# A nanobody against the strands and loops of a PilZ domain

The nanobody covered a patch of β-strands and adjoining loops on a PilZ domain-containing protein from Pseudomonadota, a surface where aromatic and aliphatic side chains lie among several arginines. All structures were models, and every gain, loss or tie in binding was decided by computation, without measurement.

Target sequence: MPAAKVASYVRRQPRWECDVEVVVEDDCGRELMGRVANMSDGGFMAECEEKVRLGSIVEVRVPGRGRLRAEVRWVLGWRFGAMILSETPEG

Starting nanobody: QVQLVESGGGSVQAGGSLRLSCAASGRTSSIFALAWFRQAPGKERENVAVIFTDDGRTYYAESVKGRFTISRDNAKNTVYLQMNSLKPEDTAVYYCAALALRSGSYYPWDLDEYWGQGTQVTVSS

In silico complex, binder last:
Amino acid sequence: MPAAKVASYVRRQPRWECDVEVVVEDDCGRELMGRVANMSDGGFMAECEEKVRLGSIVEVRVPGRGRLRAEVRWVLGWRFGAMILSETPEG
Amino acid sequence: QVQLVESGGGSVQAGGSLRLSCAASGRTSSIFALAWFRQAPGKERENVAVIFTDDGRTYYAESVKGRFTISRDNAKNTVYLQMNSLKPEDTAVYYCAALALRSGSYYPWDLDEYWGQGTQVTVSS
């Protein structure tokens, strides 16, 4: 069995639209208000009141899910896309 | 594939106005943002304005707020940048850009970027 079957399983998790208010802790430790607008198991697209730094690591507190540690992969205005590195569930 | 063609650049005196246009063609349905960037000699390219296609909201760099306006004509697949109260520091090559979510990707960081060839704006004192 090629490793592609495991990768295919991951590729079957679709992106979904959402509208979830979050707290974004930037790489300087500032807590900023944000909103997640699109999410998958591996990443998300979000908005933030202040620009986050491209390539930085942010922590996002998502109500009902926990804390997501994520790397900012693109920035366009107040929107950014990020890759989830780890997750600490609520609780 | 998306093609972008800018027009409307030129030379103008400080305090003047210009309107840039960018016509988009091809597979435009996957575009989630249209933007203007600029690059002055010896400087890095910087985002000037963005319009998002899902809700029509706009973003402006602080240096251009109140002077520049981005707008879109969906019927013509065209985005505009109205530039008023121009200053010599606005002198740059202006680029239209389109950002699309990559087809088949489950990851929101996986983008296709499309760029025009640029149009020169020169603002003299």

Numbering runs sequentially along each chain and follows no antibody scheme. At the outset, the binder's CDR2 lay against target residues Leu76 to Arg79, while its CDR3 reached Trp74, Gly42, Gly43 and the N-terminal arginines. Every mutation below was in the binder, and each mutant was built on and compared with the incumbent, the best design up to that point.

## CDR2 and the outer part of CDR3

The first mutant, Phe52 to Asp with Leu99 to Trp, was a poorer predicted binder than the starting design. Phe52 had rested against the target's Leu76, Trp78 and Arg79, and Leu99 against Leu76. The mutant could not be placed reliably, so its contacts are unknown. A carboxylate beside that leucine, or an indole crowding it, could each have been costly.

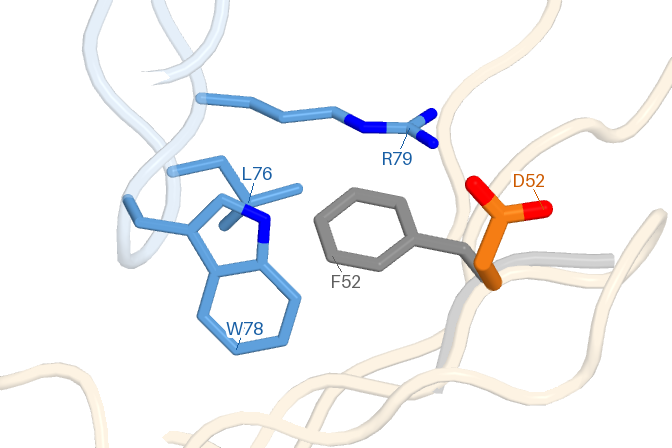
Phe52 to Asp, overlaid on the earlier pose near target Leu76, Trp78 and Arg79, with the old side chain gray, the new one orange and target residues blue. The close-ups each come from a single predicted structure, whose polar contacts are dashed; the text follows the consensus of the predictions, so the two can differ.

Changing Tyr59 to Glu and Tyr106 to Trp was predicted to impair binding. Tyr59 had covered the target's Gly77 and Trp78, and Tyr106 had lain along its Arg12. No dependable pose emerged. Glutamate is a poor substitute for a flat ring over such a loop, though the tryptophan may also have contributed.

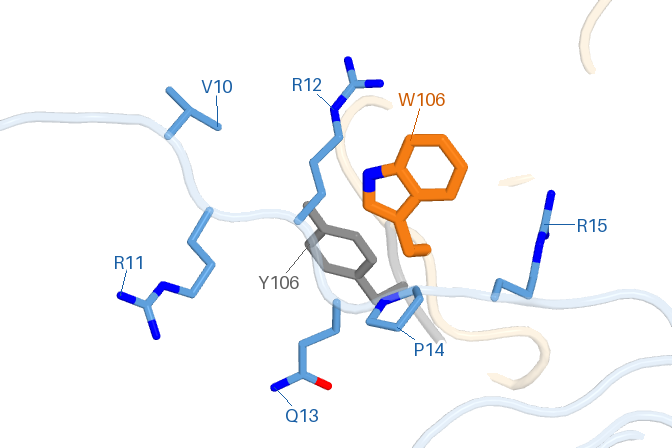
Tyr106 to Trp beside target residues Val10 to Arg15.

With Arg57 to Leu and Tyr106 to Ala, predicted binding was essentially unchanged. Arg57 had formed a salt bridge with the target's Glu47 and leaned on Trp78, but also sat near the like charges of Arg35 and Arg79. In a shifted pose, Leu57 only grazed target Arg79, and Ala106 grazed Gln13. Relief from repulsion may have offset the lost contacts.

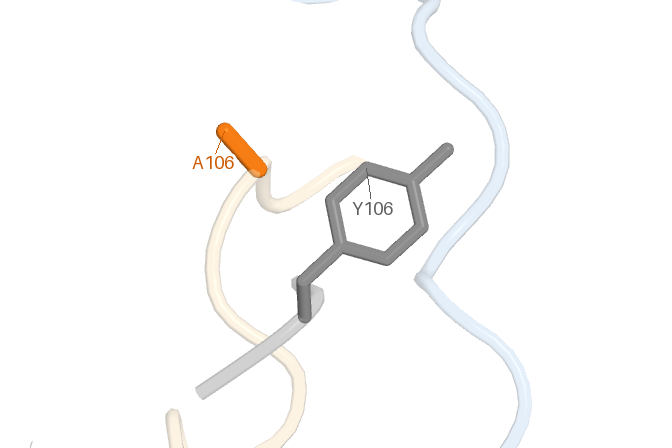
Tyr106 to Ala, with the old binder overlaid on the new pose and no target residue close enough to draw.

Asp54 to Glu, paired with Tyr107 to Phe, also left predicted binding about level. Position 54 gave up its salt bridge to the target's Arg79 and merely brushed Met45. Position 107 went from skimming target Arg15 to resting on Gly42, and the binder's Arg57 was no longer close to target Arg35. Gains and losses perhaps cancelled.

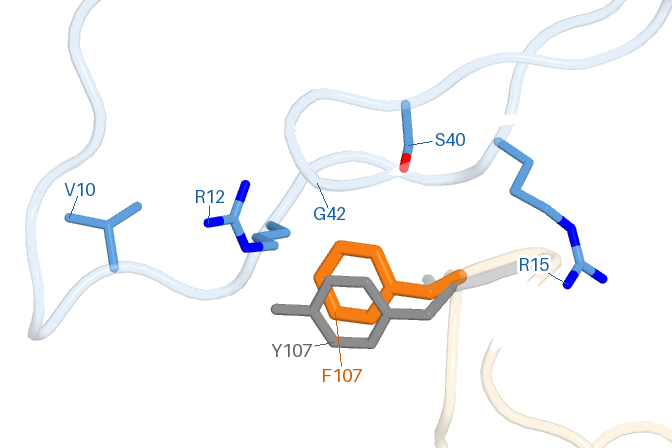
Tyr107 to Phe, shown with target Arg12, Arg15, Ser40 and Gly42.

## CDR1 and CDR3 around Trp74 and Arg15

The mutant carrying Phe32 to His and Pro108 to Glu was neither a better nor a poorer predicted binder. The pose shifted, and His32 kept the old contact with the target's Trp74 while adding Met45. Glu108 left target Gly43, which the proline had touched, and formed a salt bridge with Arg15. Exposed ion pairs often gain little over hydration, which might explain the tie. The starting design remained the incumbent.

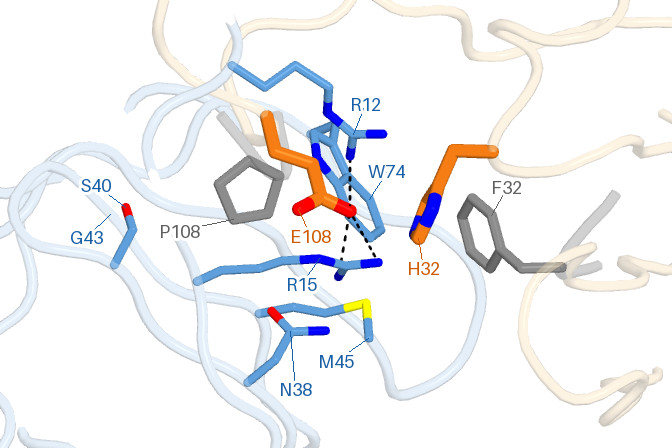
Pro108 to Glu and Phe32 to His, with target Arg15, Gly43, Met45 and Trp74 among the residues drawn.

Phe32 to Tyr together with Tyr106 to Asp was predicted to improve binding, and this mutant became the incumbent. Tyr32 stayed on the target's Trp74 and added a hydrogen bond to Arg79, while the binder's Leu99 gained contact with Trp74. Asp106 left target Arg12 and found no lasting partner. Either closer packing around the tryptophan or extra negative charge near a basic surface could have helped.

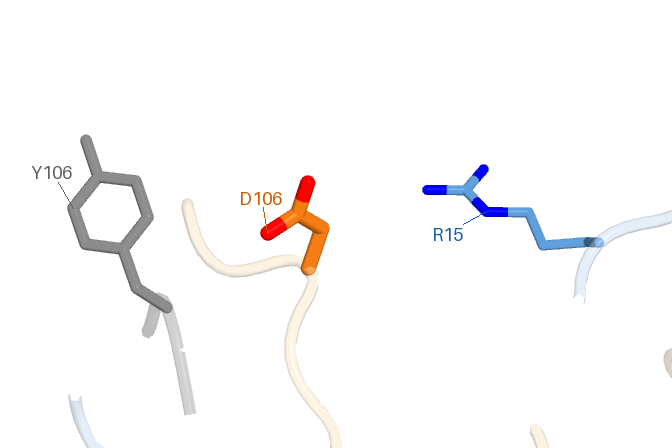
Tyr106 to Asp near target Arg15, with the old binder overlaid on the new pose.

## The Leu76 patch and its rim

Replacing Tyr32 with Leu and Leu99 with Tyr made little difference to predicted binding, and the incumbent stayed. Leu32 lost the hydrogen bond but touched the target's Met45 and Trp74. Tyr99 kept target Leu76 and let go of Trp74. As the pose shifted, the binder's Phe52 picked up Trp74, its Phe37 left Leu76, and its Arg57 moved from target Trp78 to Arg79. The packing appeared redistributed without net benefit.

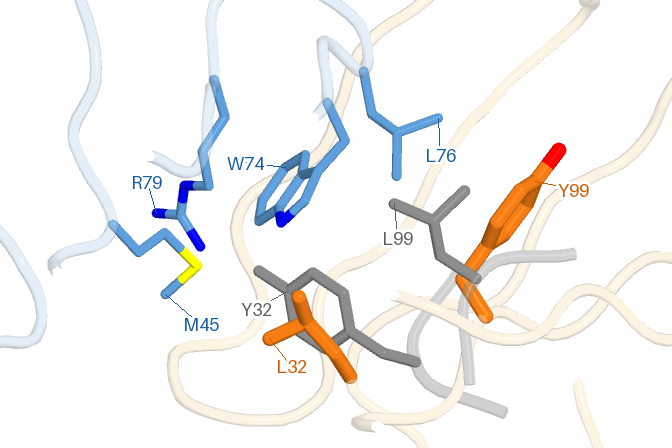
Tyr32 to Leu and Leu99 to Tyr, with target Met45, Trp74, Leu76 and Arg79.

Predicted binding was much weaker after Ala33 to Glu and Asp55 to Ser. Ala33 had sat just within reach of the target's Leu76, and Asp55 had been paired with its Arg79. The mutant gave no trustworthy pose. It put a charge beside a hydrophobic side chain and removed a salt-bridging group, and the two effects could not be separated.

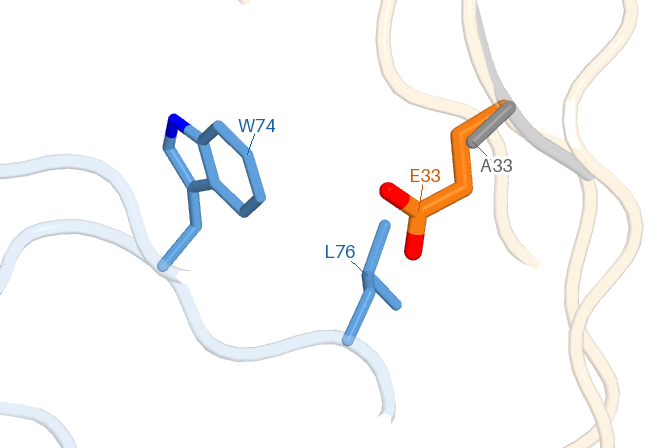
Ala33 to Glu, overlaid on the earlier pose beside target Trp74 and Leu76.

Ala33 to Leu with Val50 to Ile likewise produced a far poorer predicted binder. Both original residues bordered the target's Leu76, the valine more closely, and the mutant's placement was uncertain. Since both replacements were larger and still hydrophobic, crowding is a plausible cause. It would also fit the earlier result with glutamate at position 33.

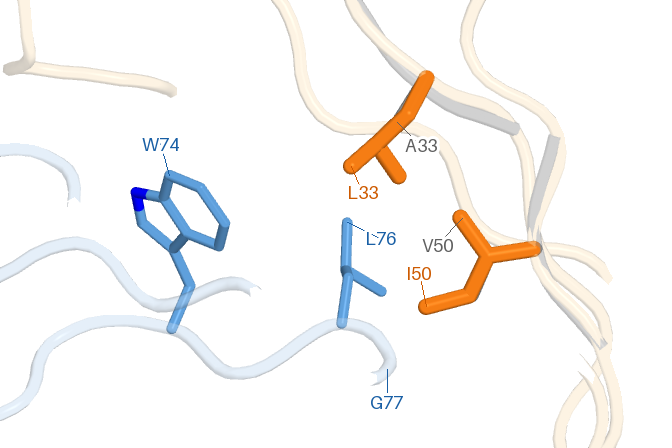
Val50 to Ile and Ala33 to Leu, overlaid on the earlier pose near target Trp74, Leu76 and Gly77.

The combination of Tyr32 to Asn and Leu99 to Ile weakened predicted binding. Asn32 held no steady contact, giving up both the target's Trp74 and the hydrogen bond to Arg79. Ile99 retained target Leu76 but also lost Trp74. Two binder side chains had thus withdrawn from the same indole, a likely source of the decline.

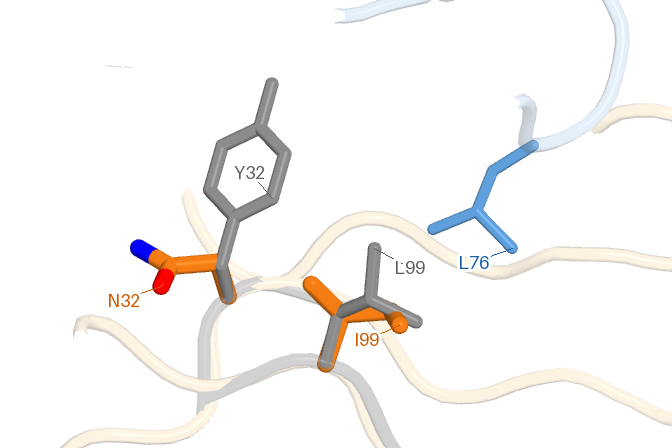
Leu99 to Ile and Tyr32 to Asn near target Leu76, with the old binder overlaid on the new pose.

Val50 to Ala and Phe52 to Leu were together predicted to impair binding severely. Both original side chains had pressed against the target's Leu76, with Phe52 extending to Trp78 and Arg79. No convincing pose was found, but shrinking both probably left the leucine poorly enclosed. Hydrophobic character alone was apparently not enough here.

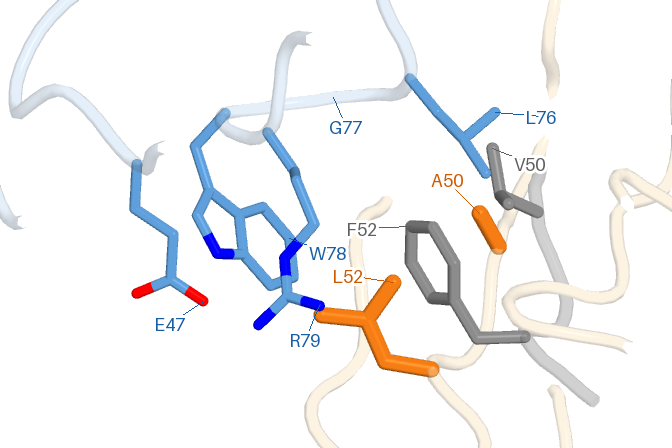
Phe52 to Leu and Val50 to Ala, with target Glu47 and Leu76 to Arg79.

A mutant with Asp55 to Phe and Leu99 to Val was a poorer predicted binder than the incumbent. Phe55 made no stable contact in place of the salt bridge to the target's Arg79, and the binder's Arg57 left target Trp78. Val99, like isoleucine before it, touched target Leu76 but missed Trp74, suggesting that β-branched residues lack the shape to span both.

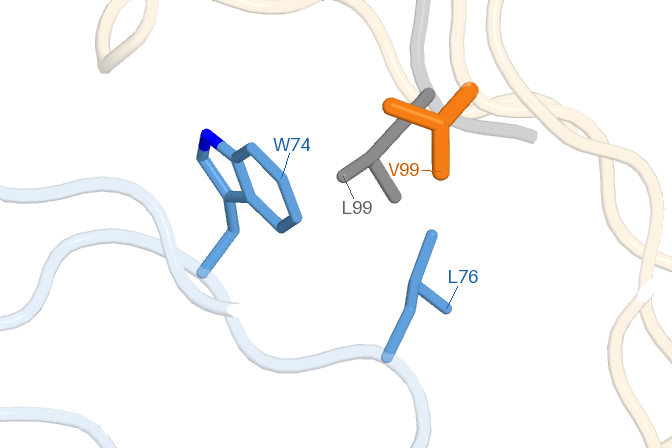
Leu99 to Val beside target Trp74 and Leu76.

## The Gly43 and Met83 surface, and the CDR2 edge

Tyr32 to Leu, this time with Trp109 to Phe, gave stronger predicted binding, and both mutations were carried forward. Trp109 had touched the target's Gly42, Gly43 and Met83. Phe109 left Gly42 and settled against Gly43, Arg73, Gly81, Ala82 and Met83, where small residues let a ring approach the backbone. Leu32 gave up target Trp74 and Arg79 and only skimmed Arg15.

Elsewhere, the binder's Asp55 gained a salt bridge to target Arg35, Pro108 met target Gly43, and Arg57 left target Trp78. A snugger fit of the smaller ring is an attractive explanation, although it was not tested alone. The hydrogen bond from Tyr32 was evidently dispensable in this design.

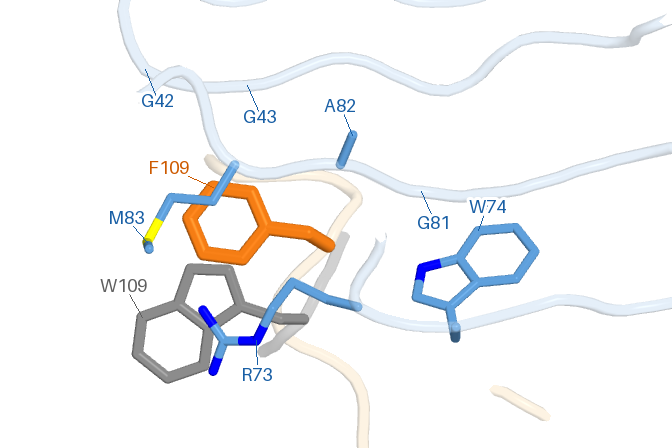
Trp109 to Phe among target Gly42, Gly43, Arg73 and Gly81 to Met83, with the old binder overlaid on the new pose.

Mutating Arg57 to Tyr and Phe109 back to Trp was predicted to impair binding. Tyr57 lay against the target's Glu47 and Arg79 and hydrogen-bonded to the Trp78 backbone, but the salt bridge to Glu47 was gone. Trp109 traded target Gly81 for Gly42. The binder's Phe52 gained target Met45 as Pro108 lost it, and the salt bridges from Asp54 to target Arg79 and Asp55 to target Arg35 disappeared. The new contacts seemingly did not repay these losses.

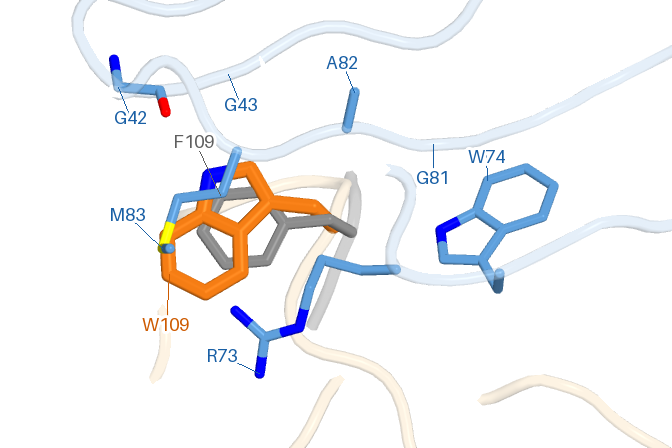
Phe109 to Trp, with target Gly42, Gly43, Arg73 and Gly81 to Met83.

Tyr59 to Pro with Phe109 to Met weakened predicted binding greatly. Pro59 kept the target's Trp78 but lost Gly77 and the tyrosine's hydrogen bond to Lys51. Met109, like tryptophan, touched target Gly42 and missed Gly81, and the binder's Pro108 again lost target Met45. Proline may also have distorted the strand at the end of CDR2.

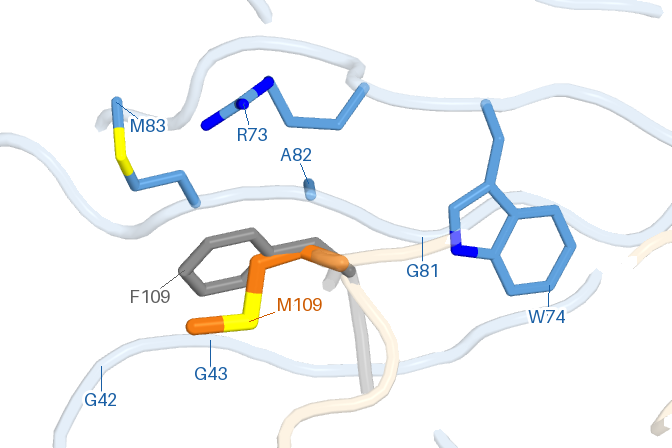
Phe109 to Met, with target Gly42, Gly43, Arg73 and Gly81 to Met83.

The pair Asp55 to Gln and Tyr59 to Arg made a much poorer predicted binder. Asp55, although near the target's Glu47, had bridged Arg35 and Arg79, while Tyr59 had engaged target Lys51, Gly77 and Trp78. The new pose was too uncertain to interpret. Both mutations made the binder more positive opposite basic residues, so unfavorable electrostatics is a reasonable guess.

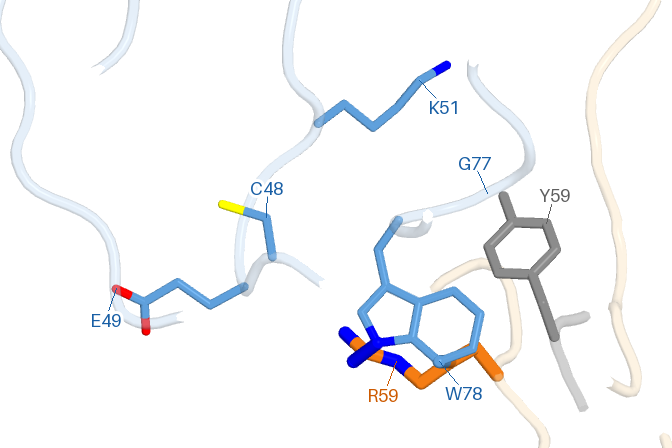
Tyr59 to Arg near target Lys51, Gly77 and Trp78.

Phe52 to Trp with Asp106 back to Tyr was predicted to improve binding, and this mutant replaced the incumbent. In the preceding incumbent, Phe52 had rested only on the target's Arg79, whereas the broader indole reached Met45, Trp74 and Leu76 as well. Tyr106 settled on target Pro14, where the aspartate had only brushed Gln13, Arg15 and Ser40. Both added nonpolar contact, and either could have contributed.

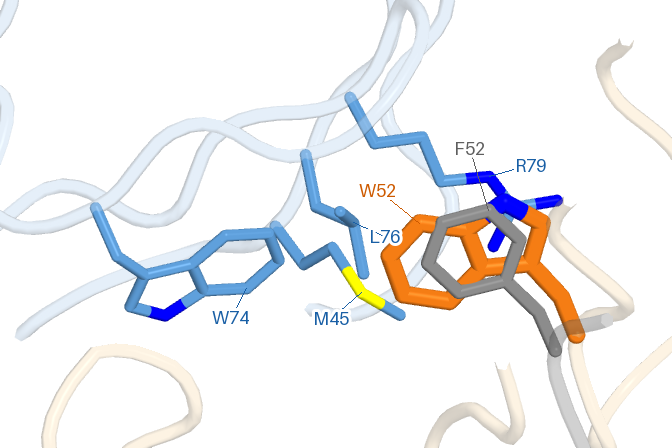
Phe52 to Trp against target Met45, Trp74, Leu76 and Arg79.

## What this surface asks of a binder

That last mutant was the best overall, differing from the start by Phe32 to Leu, Phe52 to Trp and Trp109 to Phe. It was a far better predicted binder than the starting design, though its interface was modelled with only moderate confidence.

Final nanobody: QVQLVESGGGSVQAGGSLRLSCAASGRTSSILALAWFRQAPGKERENVAVIWTDDGRTYYAESVKGRFTISRDNAKNTVYLQMNSLKPEDTAVYYCAALALRSGSYYPFDLDEYWGQGTQVTVSS

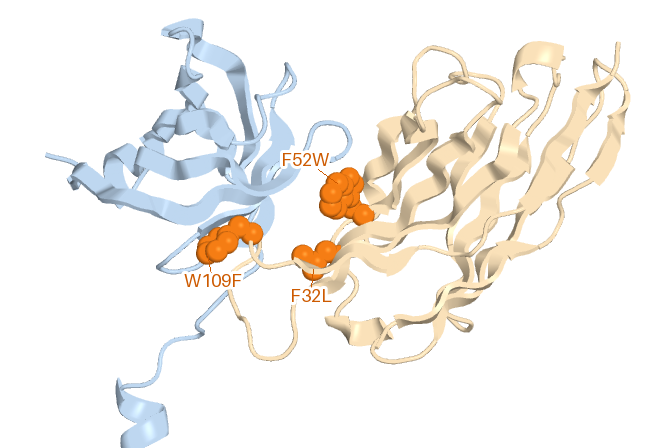
The final complex, with the target pale blue, the binder pale orange and side chains that differ from the start as orange spheres.

Because mutations came in pairs, preferences at single positions remain inferences. The predictions favor a closely fitted hydrophobic enclosure of the target's Leu76 and Trp74, built from the binder's Phe37, Val50, Leu99, Leu111 and a large aromatic at 52, tryptophan in the best design. They favor phenylalanine at 109, over target Gly43 and Gly81 to Met83, with Pro108 beside it. Along CDR2, they favor Tyr59 over target Gly77 and Trp78, and Asp55 facing target Arg35 and Arg79, supported by Asp54. Binder positions 32 and 106 accepted more varied chemistry.

The changes to avoid are those that accompanied weaker predicted binding: larger residues at 33, resizing Val50, nonaromatic residues at 52 or 59, β-branching or tryptophan at 99, and loss of the carboxylate at 55.